Side-chain preferences of a minibinder against a Pyrobaculum protein

The target was the CRISPR system ring nuclease SSO1393-like domain-containing protein from Pyrobaculum.

Target sequence: MTYLLAAAGLTILRKMGVDNPAGLVAARLDKYGDRCPQPSQVPELHAAEVLGGRLGARVGLELVATDTPESVAAARLILLCARVSGAAEPLGFYTVKRFAPGDYQGVAEFLRLAVERLRAAGGGYVSITSGFNLQVVYLALAGWLAGAKVIYVDEGGNLFEVPHVEICRLPHELGGAAAEGDQ

Starting sequence of the 64-residue minibinder: MITQLTDKAIVIELSGKGDYEVEHVDEEDGYTYYVVLTKAQADLLIENKGNRDEVVELIRKARR

Predicted complex (target, then binder):
Amino acid sequence: MTYLLAAAGLTILRKMGVDNPAGLVAARLDKYGDRCPQPSQVPELHAAEVLGGRLGARVGLELVATDTPESVAAARLILLCARVSGAAEPLGFYTVKRFAPGDYQGVAEFLRLAVERLRAAGGGYVSITSGFNLQVVYLALAGWLAGAKVIYVDEGGNLFEVPHVEICRLPHELGGAAAEGDQ
Amino acid sequence: MITQLTDKAIVIELSGKGDYEVEHVDEEDGYTYYVVLTKAQADLLIENKGNRDEVVELIRKARR
Repeated sequence: MTYLLAAAGLTILRKMGVDNPAGLVAARLDKYGDRCPQPSQVPELHAAEVLGGRLGARVGLELVATDTPESVAAARLILLCARVSGAAEPLGFYTVKRFAPGDYQGVAEFLRLAVERLRAAGGGYVSITSGFNLQVVYLALAGWLAGAKVIYVDEGGNLFEVPHVEICRLPHELGGAAAEGDQ
Repeated sequence: MITQLTDKAIVIELSGKGDYEVEHVDEEDGYTYYVVLTKAQADLLIENKGNRDEVVELIRKARR
């Protein structure tokens, strides 16, 4: 099974008409299964489905979310709808603190944990199709540092593999440890 | 249904079709993980409710 890491964006909340995401953080979600959008309408599912079709292989989807109620609810719904549609095998998600619009102090932790997850999967893929701009930047960097393939999937379903960039050194502000090839 | 396993781990039935989710605050790295489980994995966690070390080990195995 091919591993795919992606940022959990909020598009699915809008597509499913969710007006109280905080109520979904620890709730049972089975009543939402028949409301799942088509995978092509949800960037995280679209990327996973297109990748799986390109490889002729099952894609296991893991998400990284911010620790906000909106992002947690979105991540849970994306994984539910991955199961319902069969677009990917839902693996789970994790949150990163202090890395959301208005507060980027967690950027080094965001990068470090993304590299760790990709390495634990033996490389795999990272998508830059979803998430806010800084998540996209640091997920691409994580992919290059971990030896994963960085992919972008447009709305038409065209998959682009972003060329590998060899990273020789990270700045002090990014901590360096996760990204300097340690381990 | 929601089942409290320890003060740091909760199992939530994700759908009525046998998918579950465990929310876990891992005290070694300080991150919160949400791991999708099969029914068998969820049942094993619930059988070990309150056994902190075994719950943590089972979640880490399920996490990959």

All structures and binding outcomes described here were predicted by computation, and none was measured.

Mutating the binder's glutamate 13 to threonine was predicted to weaken binding to the target. In the starting design, Glu13 lay on the second strand, resting against the target's Arg28 and forming a salt bridge with it. The mutant could not be placed reliably on the target, so its contacts were unknown, but a short, neutral threonine presumably could not replace that charge pairing. The starting design remained the incumbent.

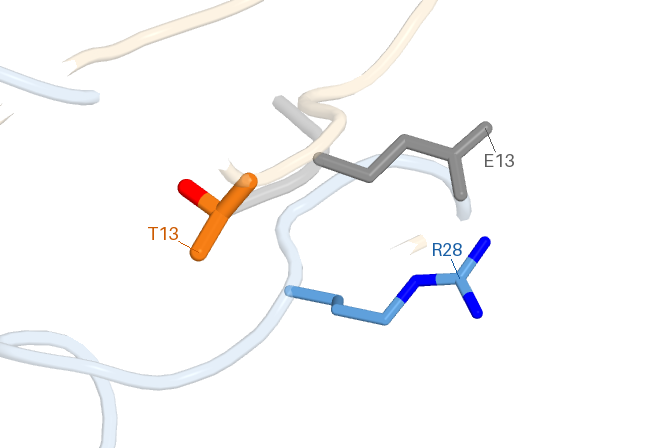
Glutamate 13 to threonine beside the target's Arg28, with the old side chain in gray, the new one in orange and the target residue in blue. These views use one predicted model apiece and draw its polar contacts as dashes; the description keeps to bonds found in a majority of the models.

Valine 36 to tryptophan gave a far better predicted binder. Val36, on the fourth strand, had touched the target's Pro90 and Leu91 and shared a backbone hydrogen bond with the latter. Tryptophan kept these contacts and also reached Leu79, Leu80 and Arg83 on a target helix, suggesting that its broad ring covered a largely nonpolar surface beyond the reach of valine. Although the binder's Glu21 no longer packed against the target's Arg76, this mutant became the incumbent.

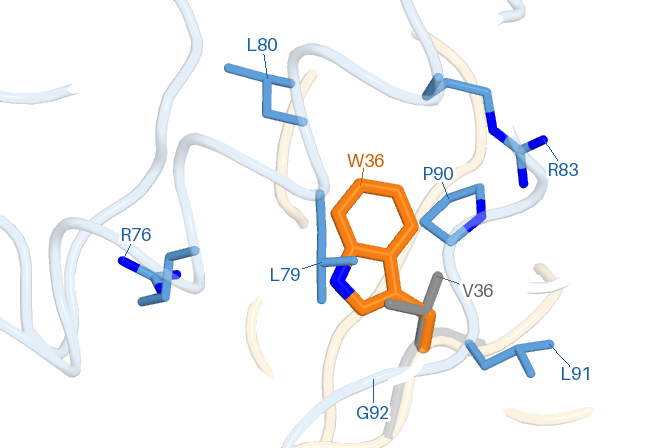
Valine 36 to tryptophan, with target residues including Leu79, Leu80, Arg83, Pro90 and Leu91.

When the binder was also given a mutation of serine 15 to glutamine, it was predicted to bind better. The serine, in a loop, had only grazed the target's Arg28 and Asp30, whereas the longer glutamine lay against Asp30 and Leu80. Backbone hydrogen bonds also appeared from the binder's Glu13 and Leu14 to the target's Arg28 and Asp30, respectively. The added reach probably seated the loop more closely, and Gln15 was carried forward with Trp36.

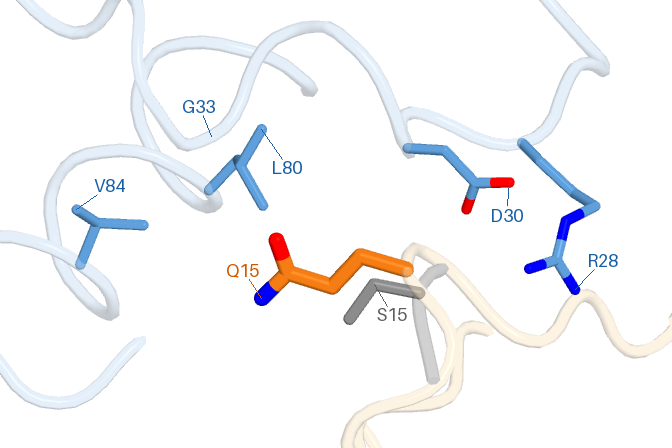
Serine 15 to glutamine, with target residues including Arg28, Asp30 and Leu80.

In this background, returning tryptophan 36 to valine sharply lowered predicted binding. Where the tryptophan had spanned the target's helix at Leu79 and Leu80 and its loop at Pro90 and Leu91, the valine mutant had no dependable binding position. Gln15 apparently could not make up for the missing ring, and Trp36 was retained.

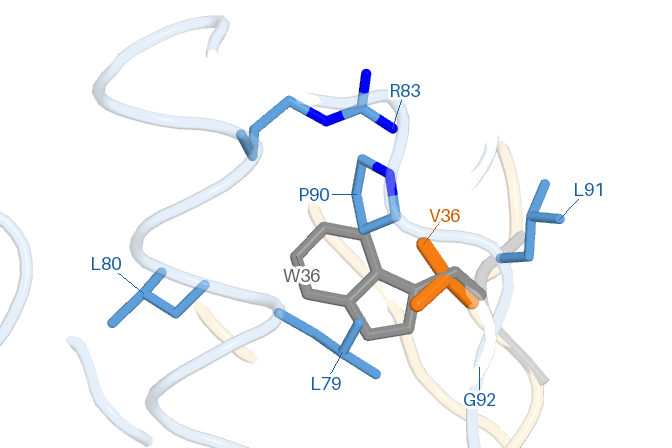
Tryptophan 36 to valine, shown with the target's Leu79, Leu80, Arg83, Pro90 and Leu91.

There was reason to expect that mutating aspartate 19 to threonine would make binding much weaker. Asp19, in a binder loop, had packed against the target's Arg83 and formed a salt bridge with it, while threonine offered only a hydrogen bond. The target's Arg28 also lost its packing with the binder's Ile12 and its salt bridge and hydrogen bond with Glu13. A neutral hydroxyl seemed a poor substitute for the negative charge, and the incumbent stood.

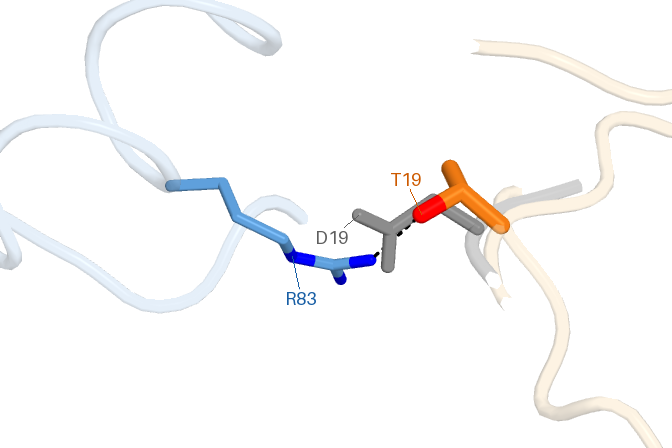
Aspartate 19 to threonine beside the target's Arg83.

Given aspartate 19 to tyrosine, the expected binding was greatly diminished. Tyrosine lay against the target's Arg83 without a salt bridge, and the same contacts with Arg28 disappeared. New packing of the binder's Tyr34 against the target's Arg76, and of Trp36 against the target's Leu29 and Gly92, did not compensate. Since small and large neutral residues both fared badly, charge was probably what mattered, and Asp19 was kept.

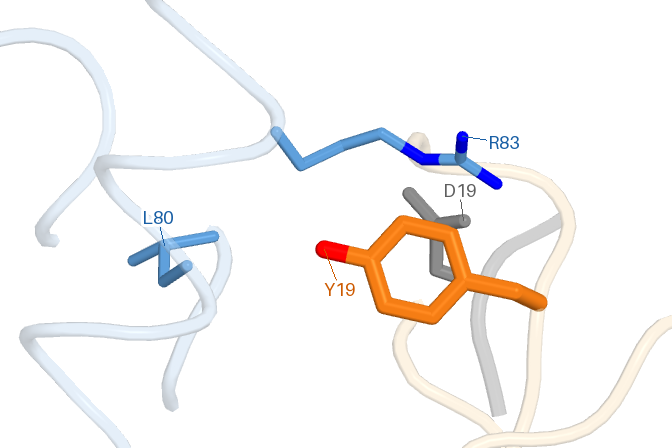
Aspartate 19 to tyrosine, with the target's Leu80 and Arg83.

Shortening glutamate 21 to aspartate weakened modelled binding to the target. This third-strand residue formed a salt bridge with the target's Arg76 in both designs. Elsewhere, the binder's Tyr31 left the target's Glu109 and met Tyr94, the binder's Arg63 gained contacts with the target's Glu62 and Arg117, and the binder's Glu13 lost its backbone hydrogen bond to Arg28. Holding the salt bridge with a shorter side chain may have shifted the binder unfavorably, and the mutation was not kept.

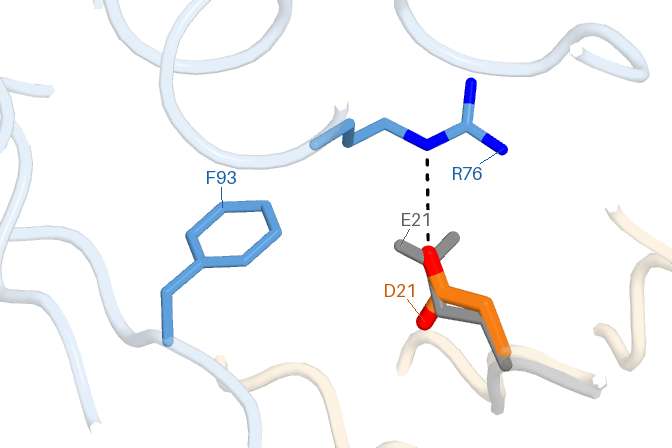
Glutamate 21 to aspartate, with the target's Arg76 and Phe93.

Glutamate 21 to arginine made a far worse binder in the prediction. The mutation put a positive charge where an acid had paired with the target's Arg76, and no trustworthy arrangement of the complex emerged. Repulsion between the arginines was a plausible cause. The incumbent was unchanged.

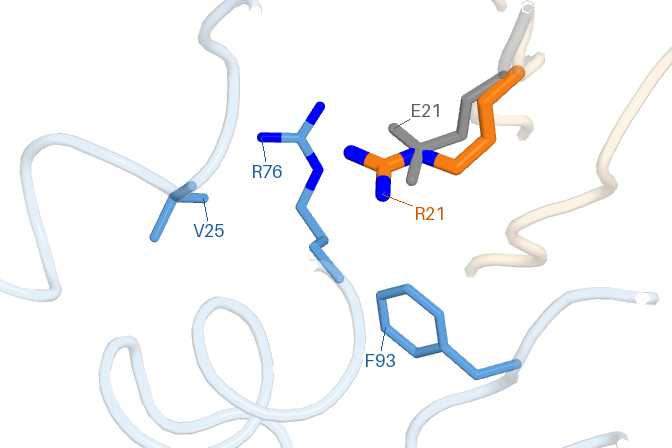
Glutamate 21 to arginine, laid onto the incumbent's pose, with the target's Val25, Arg76 and Phe93.

With tyrosine 34 mutated to glutamate, the binder was judged likely to bind far worse. Tyr34, on the fourth strand, had rested against the target's Val72 and Phe93 while its backbone hydrogen-bonded to that of Phe93. The mutant's placement was too uncertain to describe, but a charged carboxylate would be expected to suit these nonpolar neighbors poorly. The mutant was set aside.

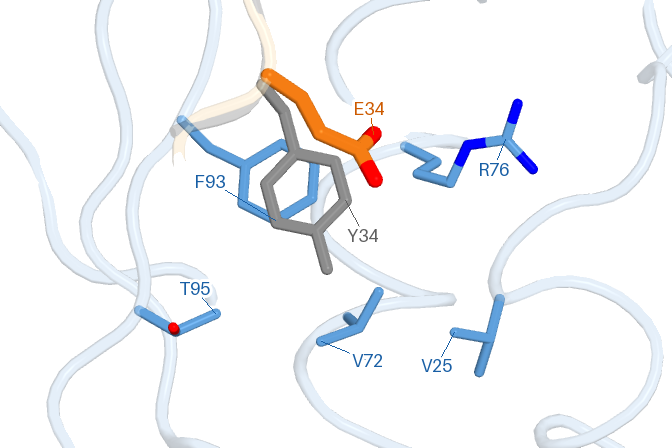
Tyrosine 34 to glutamate, with target residues including Val72, Arg76 and Phe93.

At the same site, tyrosine 34 to phenylalanine lowered computed binding. Phenylalanine, which lacks only the hydroxyl group, preserved both the packing against the target's Val72 and Phe93 and the backbone hydrogen bond. The contacts therefore did not explain the decline, and Tyr34 stayed.

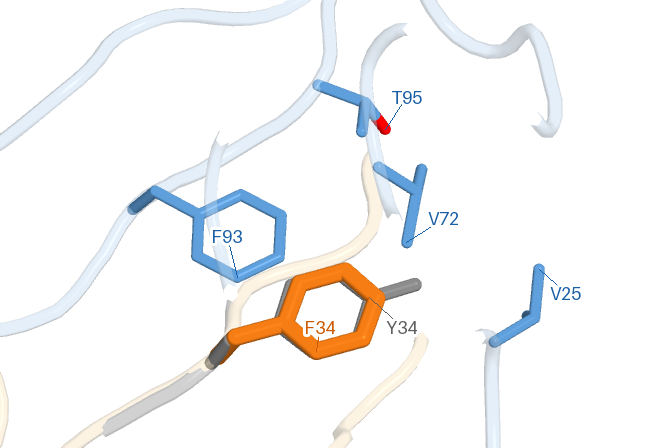
Tyrosine 34 to phenylalanine, with the target's Val25, Val72, Phe93 and Thr95.

There were grounds to expect that tyrosine 31 to alanine would make binding stronger. Tyr31, on the fourth strand, had hydrogen-bonded to the target's Glu109 and packed against it and Leu113, whereas alanine touched only Leu113. The backbone of the binder's Gly16 gained a hydrogen bond to the target's Asp30, and the binder's Asp29 reached Leu113, though close to the like-charged Glu116. Meanwhile, the binder's Ile12, Glu13 and Leu14 gave up some contacts with the target's Arg28 and Asp30. These mixed changes offered no clear explanation, although removing the ring may have let the binder settle differently. Ala31 joined Gln15 and Trp36 in the new incumbent.

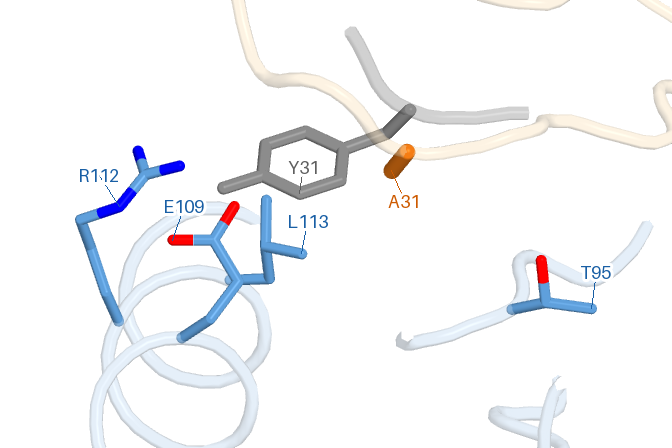
Tyrosine 31 to alanine, with the target's Thr95, Glu109, Arg112 and Leu113.

Given tyrosine 34 to leucine, the prediction was for greatly reduced binding. The aromatic ring had lain against the target's Val72 and Phe93, and the leucine mutant could not be positioned with confidence. Nonpolar character alone thus appeared insufficient. Together with the milder loss for phenylalanine, this pointed to a preference for a flat ring, and the incumbent kept Tyr34.

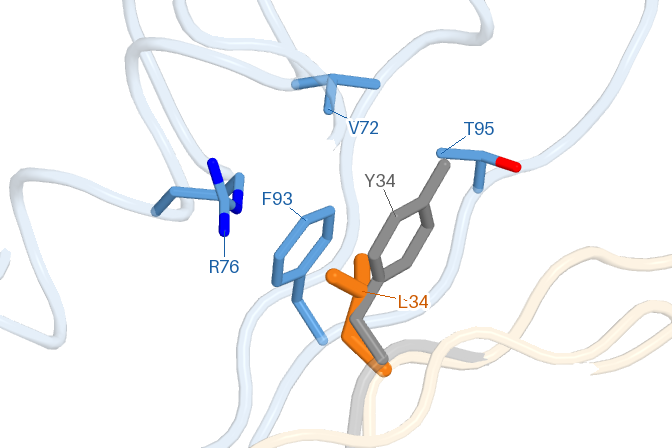
Tyrosine 34 to leucine, laid onto the incumbent's pose, with the target's Val72, Arg76, Phe93 and Thr95.

Mutating glutamate 21 to lysine severely weakened predicted binding. The acid that paired with the target's Arg76 was again replaced by a base, and again the complex had no reliable geometry. The agreement between lysine and arginine supported charge as the cause, while the aspartate mutant suggested that length also counted. Glu21 was retained.

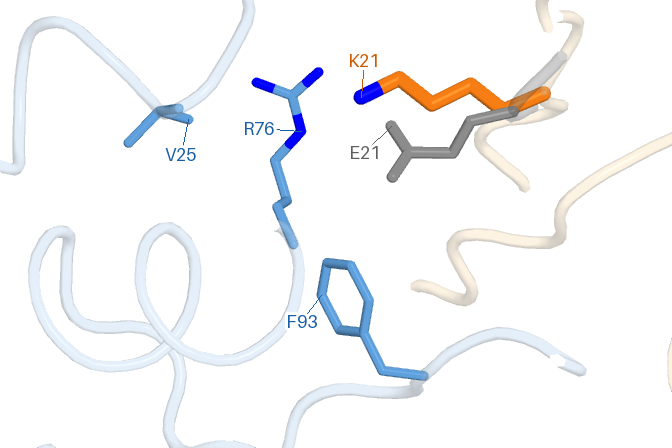
Glutamate 21 to lysine, with the target's Val25, Arg76 and Phe93.

Isoleucine 12 to tyrosine brought essentially no change in predicted binding. Both side chains, on the second strand, touched the target's Ala26. The binder's Leu14 and Trp36 gained packing against the target's Ala26 and Leu29, respectively, but the binder lost the Glu13 salt bridge and the backbone hydrogen bonds of Leu14 and Gly16. These changes may have roughly cancelled, and Ile12 stayed.

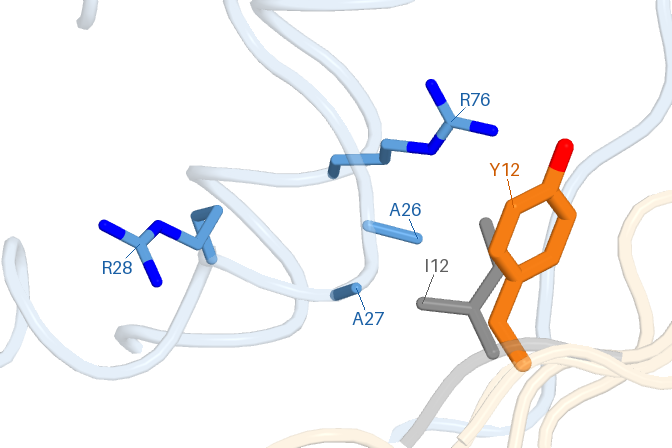
Isoleucine 12 to tyrosine, with the target's Ala26, Ala27, Arg28 and Arg76.

When the binder received threonine 32 to asparagine, it was expected to bind worse. The backbone hydrogen bond from this fourth-strand position to the target's Thr95 persisted. Elsewhere, the binder's Glu13 regained a backbone hydrogen bond to the target's Arg28, while Gly16 lost its own to the target's Asp30. This exchange hardly accounted for the result, though the branched threonine generally suits a strand better than asparagine does. The mutation was not adopted.

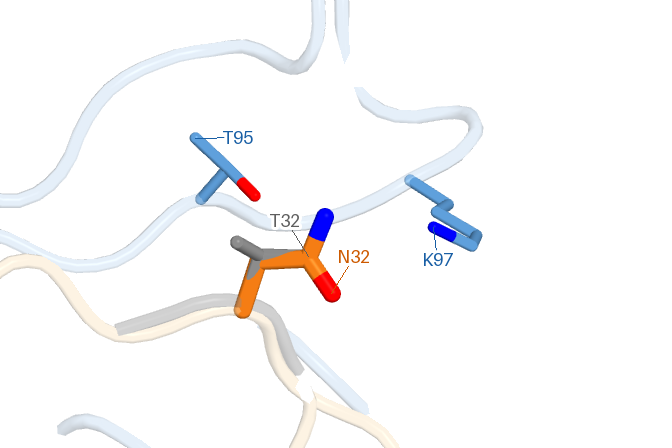
Threonine 32 to asparagine, with the target's Thr95 and Lys97.

In the binder's second helix, arginine 63 to aspartate lowered modelled binding. Arg63 had packed against the target's Arg117 and made a backbone hydrogen bond to it, despite their like charges. Aspartate formed a salt bridge with Arg117 instead, but lay near the target's acidic Glu62. The binder gained packing through Ile12, Leu14 and Tyr33, yet lost the Glu13 salt bridge, the Leu14 backbone hydrogen bond and the contact of Tyr34 with the target's Val72. The new charge pair apparently did not repay these costs, and Arg63 was kept.

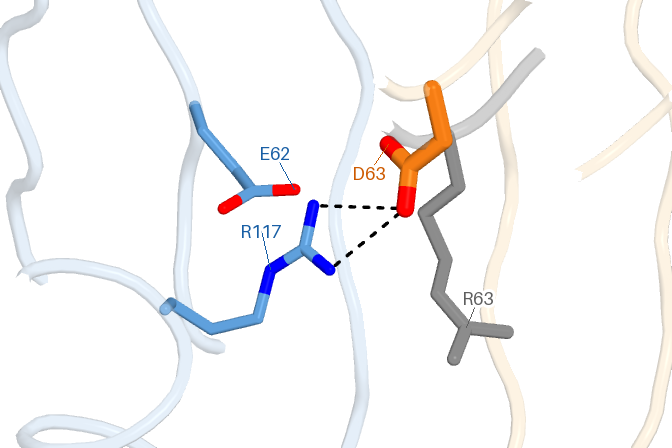
Arginine 63 to aspartate, with the target's Glu62 and Arg117.

There was reason to expect weaker binding from arginine 63 to phenylalanine. The ring lay against the target's Glu62 and Arg117 and removed the meeting of like charges, but the backbone hydrogen bond was absent. Both replacements lacked that bond, which may explain why neither displaced the incumbent.

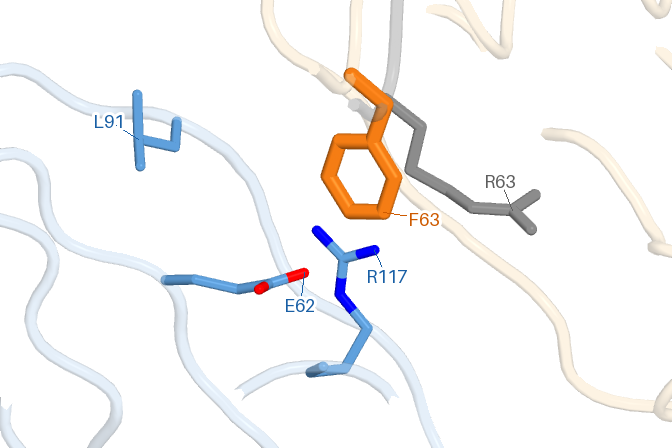
Arginine 63 to phenylalanine, with the target's Glu62 and Arg117.

The best design overall combined serine 15 to glutamine, tyrosine 31 to alanine and valine 36 to tryptophan. It was predicted to bind far better than the starting design, and its interface was modelled with confidence.

Final sequence: MITQLTDKAIVIELQGKGDYEVEHVDEEDGATYYVWLTKAQADLLIENKGNRDEVVELIRKARR

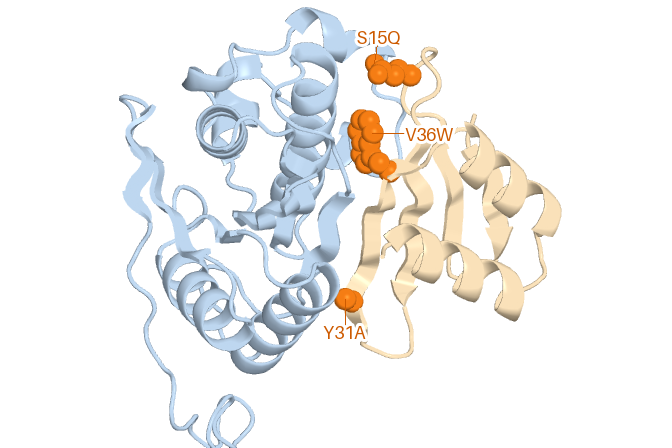
The whole final complex, with the target in pale blue, the binder in pale orange and the side chains that differ from the start as orange spheres.

Taken together, the predictions favored a binder whose fourth strand paired, through the backbones of residues 32, 34 and 36, with the target's Thr95, Phe93 and Leu91. Along that strand they preferred tryptophan at 36 to reach the target's Leu79 and Leu80, tyrosine at 34 against Val72 and Phe93, threonine over asparagine at 32, and a small alanine over tyrosine at 31. Around this core they favored acids facing the target's arginines: Glu13 with Arg28, Asp19 with Arg83 and Glu21 with Arg76. Glutamine at binder position 15 added useful reach, position 12 tolerated tyrosine, and arginine was the best residue tried at 63.

The changes most strongly disfavored were shrinking Trp36 to valine, removing the aromatic ring at 34, neutralizing Asp19 and reversing the charge at 21. Even conservative mutations at 21 and 34 carried a predicted cost, so this target appeared to ask for a close match of side-chain length and chemistry as well as complementary charge.